User: How does a binder grip a surface where a little exposed hydrocarbon lies among many charged side chains? The target is a winged helix-turn-helix transcriptional regulator from Halobacteria.

Target sequence: MAGRKPDVTDEEIIAVLSQASDPVLSTNEVAEQLPIKSNATQIRLKELRSAGRISGKQAGRSWVWWVDK

Starting minibinder, 93 residues: SLKEEKLARLIARAVKRVSKKIGISQDDLLSAIVILVYDAPDVDDAIDYVRDFKENVDELDESTLRVIRELPKKALTPESEKKTEEIRKLINQ

Structure prediction before any mutation:
């Protein structure tokens, strides 16, 4: 399977939240399930929140994220 | 406040350092950073975010860079636009 690294899609990121057993995940917890690091994950999650596709809130020094079901 | 001035100066430095690295104009990058941090509940958290962004920009993948380039077009709010203009004045001094 030669080629560049696969890009992480918005749908893959949302699926991490929707399939999680916990109702809310931190940015680091989301990043652990993706091939991108926490900095990139935060940027992607904030964009998805701004677009209305997920919910999120800063809790102390962490952001926490969820999907409304 | 002193922390808000520190944040603005840090954003200005990040914009100047990072803009050429990722091929985005300083105006667009400024807007993107402000959009990413404007709703932080604490100025210290925004400072930490901008510092982390500045120091780790080489680790961003192409899909994330694309998101950064598009943020100014998609996610503006009146609050983020006002903050962006305040910081632009500091950059242009």
């Amino acid at each position: 399977m030669a080629g560049r690294k696969p890009d992480v899609t918005d749908e893959e990121i949302i699926a991490v939240l929707s399939q999680a057993s916990d109702p809310v995940l931190s940015t680091n917890e989301v990043a652990e399930q993706l091939p991108i690091k926490s900095n990139a994950t935060q940027i992607r999650l904030k964009e998805l929140r701004s677009a209305g596709r997920i919910s999120g809130k800063q809790a102390g020094r962490s952001w926490v994220w969820w999907v409304d079901k | 406040s002193l922390k808000e001035e520190k944040l603005a100066r840090l954003i200005a430095r990040a914009v100047k350092r990072v803009s050429k690295k990722i091929g985005i104009s300083q105006d667009d990058l400024l807007s993107a950073i402000v959009i990413l941090v404007y709703d932080a509940p604490d100025v210290d958290d925004a400072i930490d975010y901008v510092r982390d962004f500045k120091e780790n920009v080489d680790e961003l993948d192409e899909s994330t860079l694309r998101v950064i380039r598009e943020l100014p077009k998609k996610a503006l709010t009146p609050e983020s636009e006002k903050k962006t203009e305040e910081i632009r004045k500091l950059i242009n001094q």

Reply: It has to cover the nonpolar atoms while finding partners for any charged groups it pulls out of water. Every structure and outcome here is a computed prediction, with no experiment to confirm it.

User: Is binding enhanced by the mutant combining Asp52 to Gln, in helix 3, with Asp61 to Arg, in the following loop?

Reply: Binder Asp52 only grazes target Asn39, and binder Asp61 lies near the like charge of target Asp7. Predicted binding is diminished, so the start remains the incumbent, the best design so far. The mutant has no reliable pose. Reversing a charge might seem to relieve repulsion, but neither mutation can be judged separately here.

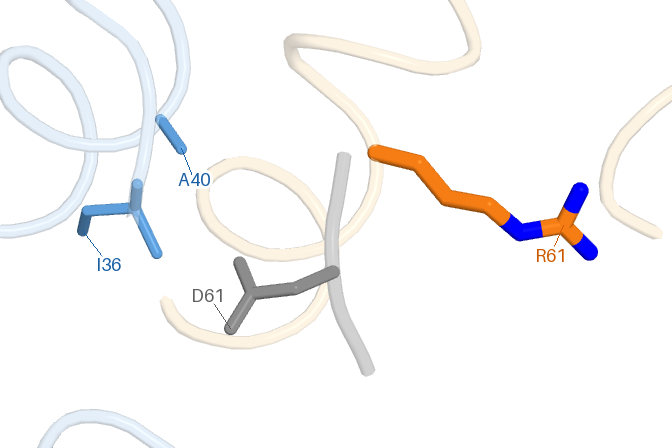
Asp61 to Arg, overlaid on the earlier pose near target Ile36 and Ala40, with the old side chain gray, the new one orange and target residues blue. The close-ups each come from a single predicted structure, whose polar contacts are dashed; the text counts only contacts that most of the models share.

User: Binder Asp39, in a loop, forms a salt bridge with target Arg49 and rests against target Trp63. Does Asp39 to Asn hurt binding?

Reply: Yes, it is predicted to hurt, and the binder cannot be placed with confidence. Asn has nearly the same shape without the charge, which suggests that the charge matters.

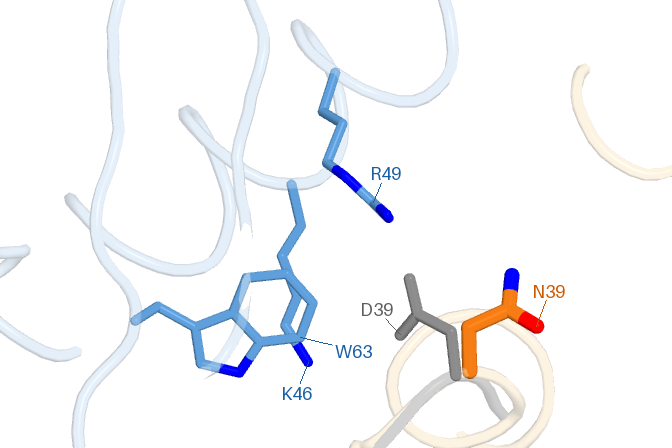
Asp39 to Asn, overlaid on the earlier pose near target Lys46, Arg49 and Trp63.

User: Would Asp39 to Tyr, replacing the same salt bridge with a ring, hurt the binder's grip?

Reply: Yes, it would weaken modelled binding. Again no dependable pose emerges, so an aromatic ring appears to be no substitute for the carboxylate.

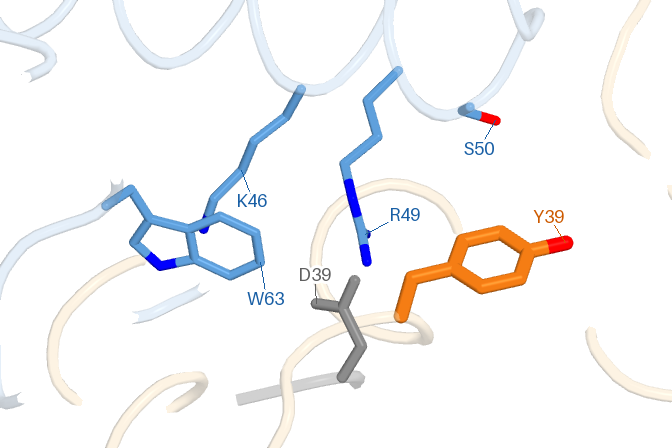
Asp39 to Tyr, with target Lys46, Arg49, Ser50 and Trp63.

User: Binder Asn56, in helix 3, just brushes target Asn39. Give me a call on Asn56 to Asp: keep, cut, or indifferent?

Reply: Keep; predicted binding improves greatly, and this mutant becomes the incumbent. Asp56 forms a salt bridge with target Lys37, the likely source of the gain, since it adds charge without bulk. Elsewhere, binder Asp61 now meets target Asp7, and binder Val67 meets target Ile43. Binder Leu36 stops packing against target Lys46, and binder Asp39 leaves target Arg49 and Trp63.

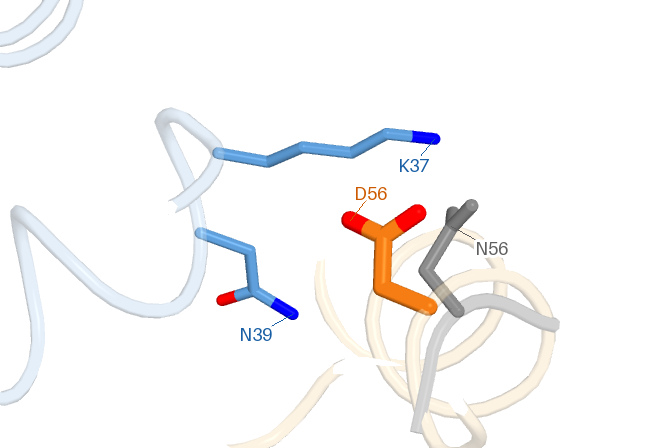
Asn56 to Asp, with the old binder overlaid on the new pose near target Lys37 and Asn39.

User: Binder Ile68, in helix 4, sits against target Ile43. Is the binder improved by Ile68 to Leu?

Reply: It appears not; computed binding worsens sharply and the pose becomes uncertain. Both side chains are nonpolar and equal in size, so the position of the branch probably matters, for this contact or for the binder's own packing.

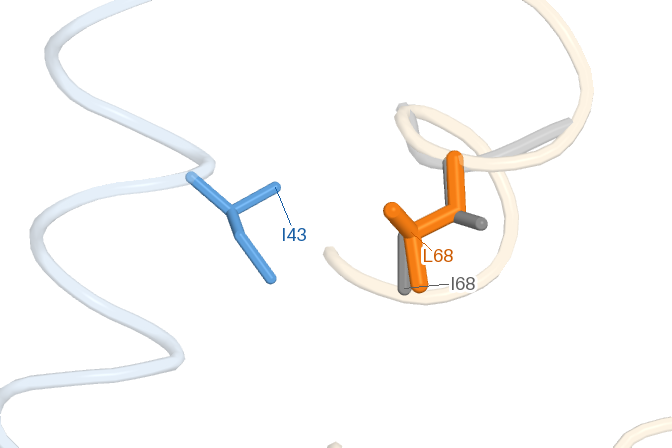
Ile68 to Leu, beside target Ile43.

User: Is binding enhanced by Asp42 to Glu together with Tyr49 to Phe?

Reply: In the incumbent, loop residue Asp42 pairs with target Arg61, and Tyr49 in helix 3 hydrogen-bonds to target Asn39. Predicted binding is greatly enhanced, and both mutations carry forward. Glu42 scarcely reaches target Arg61, while Phe49 packs against target Asn39 and Ile43, and binder Phe53 regains contact with that isoleucine. Losing the hydroxyl may let the rings settle onto the nonpolar patch, though neither mutation is tested alone.

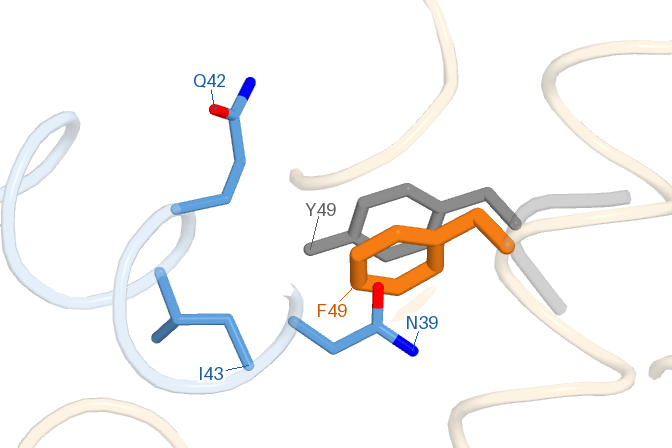
Tyr49 to Phe, with target Asn39, Gln42 and Ile43.

User: Binder Asp45, in helix 3, forms a salt bridge with target Arg61, while Leu65, in its helix 4, has no lasting target contact. Does Asp45 to Glu plus Leu65 to Gln hurt binding?

Reply: Yes, the prediction is that it hurts. Glu45 keeps the bridge and packs against that arginine, and binder Asp58 gains a backbone hydrogen bond with target Lys5. These contacts do not explain the loss.

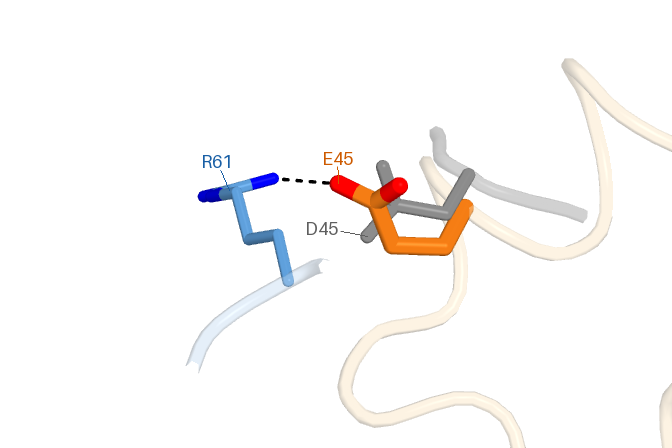
Asp45 to Glu, beside target Arg61.

User: Binder Leu60, in a loop, touches target Ala40. Would Leu60 to Phe hurt the grip?

Reply: No, predicted binding holds steady, and the incumbent stays. Phe60 reaches target Ile43 as well as Ala40, and binder Glu62 gains a backbone hydrogen bond with target Asp7. However, packing is lost between binder Asp61 and target Ile36, and between binder Thr64 and target Arg44. The changes may cancel.

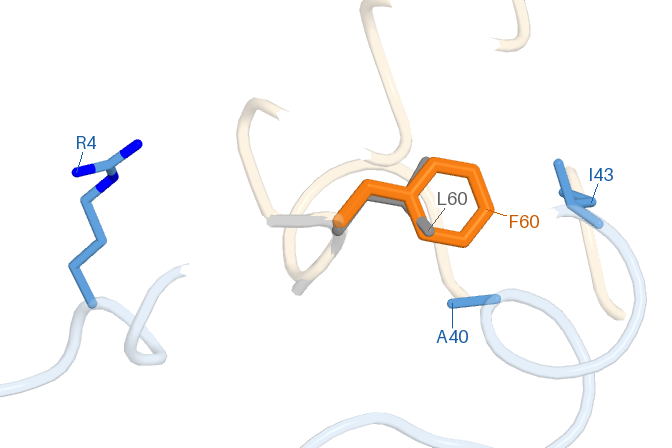
Leu60 to Phe, with target Arg4, Ala40 and Ile43.

User: Binder Asp39 now has a salt bridge with target Lys46 and a backbone hydrogen bond with target Gln58. Asp39 to Trp: keep, cut, or indifferent?

Reply: Cut; modelled binding is far worse. Trp39 leans on the lysine but loses both polar links. Binder Phe53 also leaves target Ile43, although binder Glu59 gains contact with target Lys5. Bulk probably compounds the loss of charge.

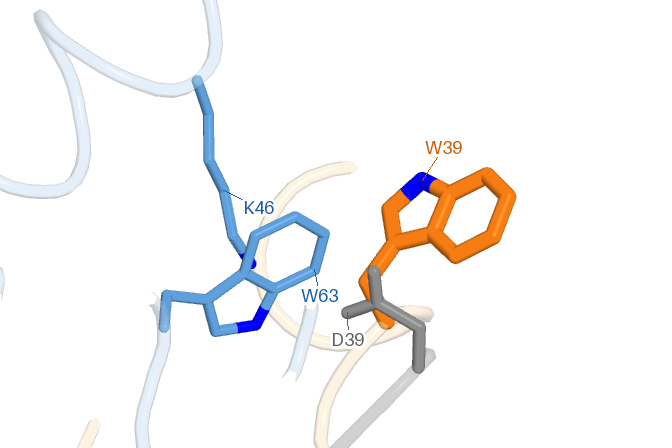
Asp39 to Trp, with target Lys46 and Trp63.

User: Binder Val57, in helix 3, makes no consistent contact with the target. Is the binder improved by Val57 to Ala?

Reply: It appears not; predicted binding hardly changes. Ala57 has no regular partner either, so the trimmed methyl groups seem dispensable.

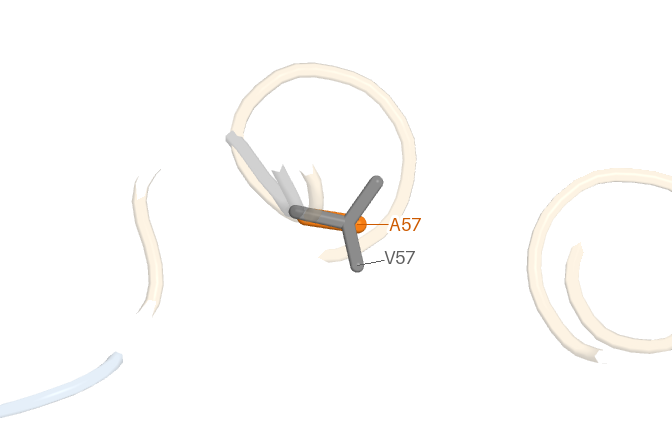
Val57 to Ala, with no target residue near enough to draw.

User: Is binding enhanced by Asp39 to Gln, which keeps a polar residue where the binder meets target Lys46 and Gln58?

Reply: No, it is diminished in the prediction. The backbone hydrogen bond with target Gln58 survives, but the salt bridge does not. As with Asn, Tyr and Trp, the missing negative charge is the likely cause.

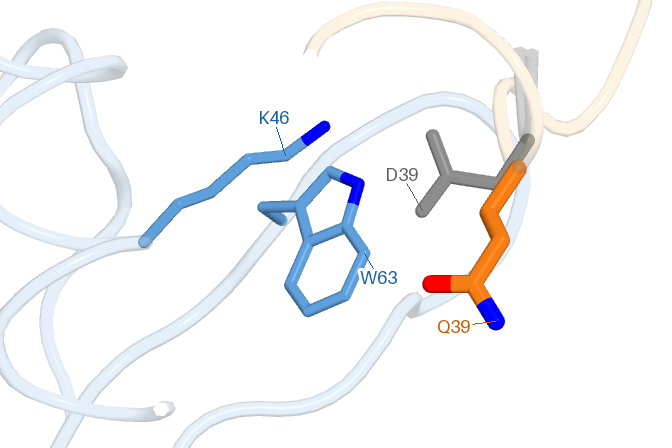
Asp39 to Gln, with target Lys46 and Trp63.

User: Binder Leu36, in helix 2, lies against target Ile43 and has a backbone hydrogen bond with target Lys46. Does Leu36 to Gln hurt binding?

Reply: No, computed binding is essentially unchanged. Gln36 keeps both contacts, and binder Phe49 picks up target Gln42. Glutamine's methylene groups may stand in for leucine, and a backbone bond needs no particular side chain.

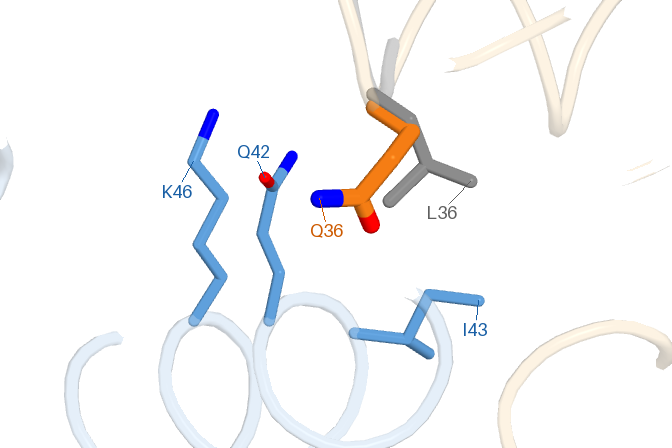
Leu36 to Gln, with target Gln42, Ile43 and Lys46.

User: Neither Tyr38, in a binder loop, nor Lys74, in its helix 4, steadily touches the target. Would Tyr38 to Glu with Lys74 to Arg hurt the grip?

Reply: No, binding is expected to hold steady. Glu38 stays unengaged, while Arg74 forms a salt bridge with target Glu47. That pair may only repay the cost of shedding water, or the two mutations may offset each other.

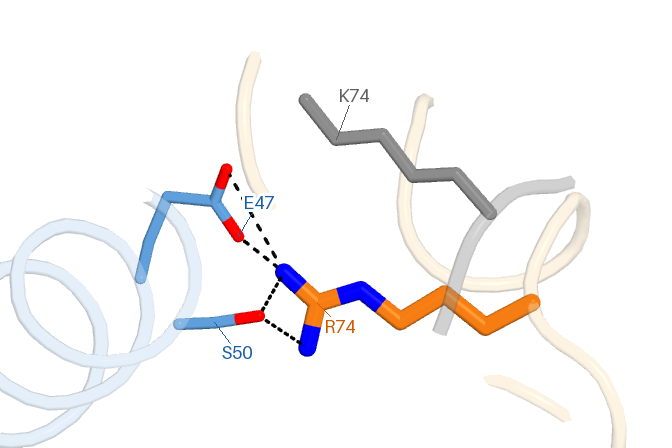
Lys74 to Arg, with target Glu47 and Ser50.

User: What is your call on Val57 to Ala and Leu60 to Phe together?

Reply: The incumbent still has Val57, with no steady partner, and Leu60, against target Ala40. My call is indifferent; predicted binding is flat. Both new residues make backbone hydrogen bonds with target Arg4, and Phe60 covers target Ala40 and Ile43. The extra contacts seem to bring no net benefit, matching the flat result for each mutation alone.

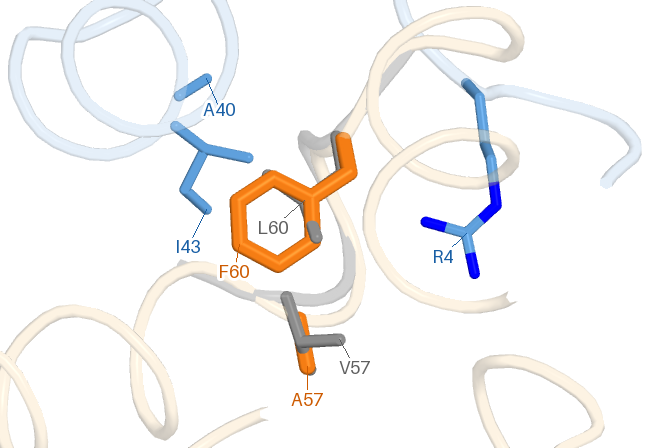
Leu60 to Phe and Val57 to Ala, with target Arg4, Ala40 and Ile43.

User: Is the binder improved by Thr64 to Tyr with Ile68 to Met, both in helix 4?

Reply: Thr64 nestles among target Ala40, Ile43 and Arg44, hydrogen-bonding to the arginine, and Ile68 touches target Ile43. The pair appears not to help; predicted binding worsens greatly. There is no trustworthy pose to inspect. Tyrosine may crowd a snug site, and methionine lacks isoleucine's branch, so either could be responsible.

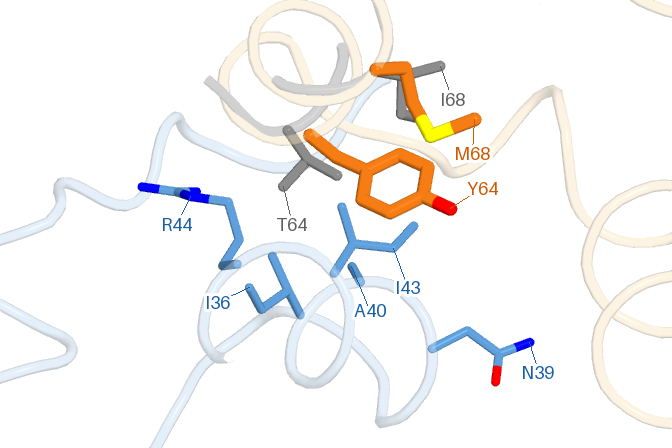
Thr64 to Tyr and Ile68 to Met, overlaid on the earlier pose near target Ile36, Asn39, Ala40, Ile43 and Arg44.

User: Binder Asp58, in helix 3, has no persistent target contact. Is binding enhanced by Asp58 to Gln?

Reply: No, modelled binding is diminished. Gln58 has no steady partner either, so direct contacts offer no explanation. Weaker long-range attraction to the target's basic residues is one possibility.

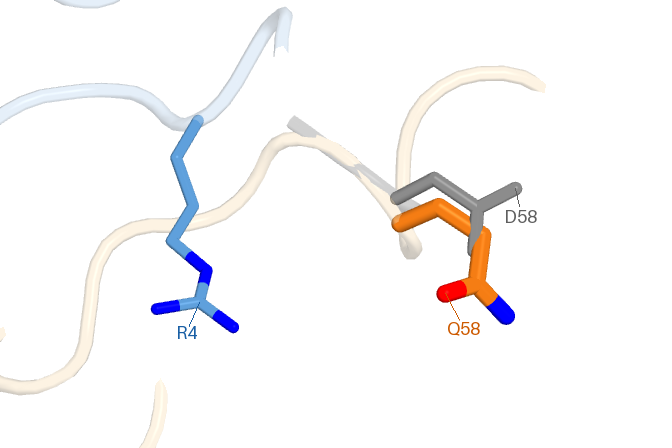
Asp58 to Gln, with target Arg4.

User: Which design ranks best overall, and what does this target want from a binder?

Reply: The best carries Asp42 to Glu, Tyr49 to Phe and Asn56 to Asp. Its predicted binding is far better than the start's, and its interface is modelled with confidence.

Its sequence: SLKEEKLARLIARAVKRVSKKIGISQDDLLSAIVILVYDAPEVDDAIDFVRDFKEDVDELDESTLRVIRELPKKALTPESEKKTEEIRKLINQ

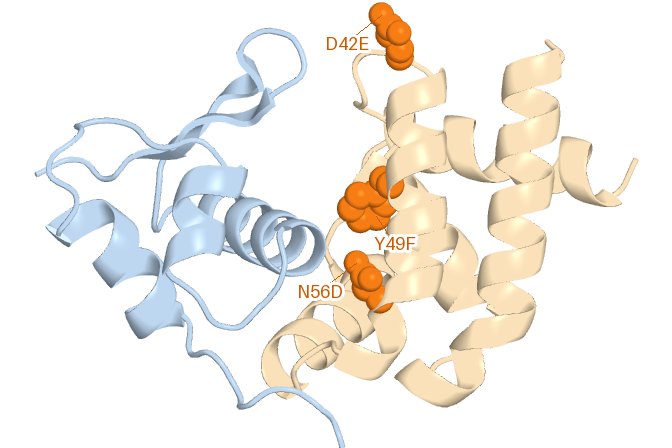
The whole final complex, with the target pale blue, the binder pale orange and the side chains that differ from the start as orange spheres.

The predictions favor a nonpolar cluster around target Ile43, supplied by binder Leu36, Phe49, Phe53, Val67 and Ile68, with binder Leu60 and the small Thr64 covering target Ala40. Binder position 36 tolerates Gln and position 60 tolerates Phe, whereas position 68 prefers Ile even to Leu.

Around that cluster, they favor acidic side chains facing the target's bases: binder Asp56 and Glu59 at target Lys37, binder Asp39 at target Lys46, binder Asp45 at target Arg61, and binder Asp61 at target Arg44.

They argue against removing the charge from binder Asp39 or Asp58 and, less certainly because those mutations come in pairs, against enlarging Thr64 or reversing the charge of Asp61. Added contacts with target Arg4 or Glu47 bring no clear predicted gain.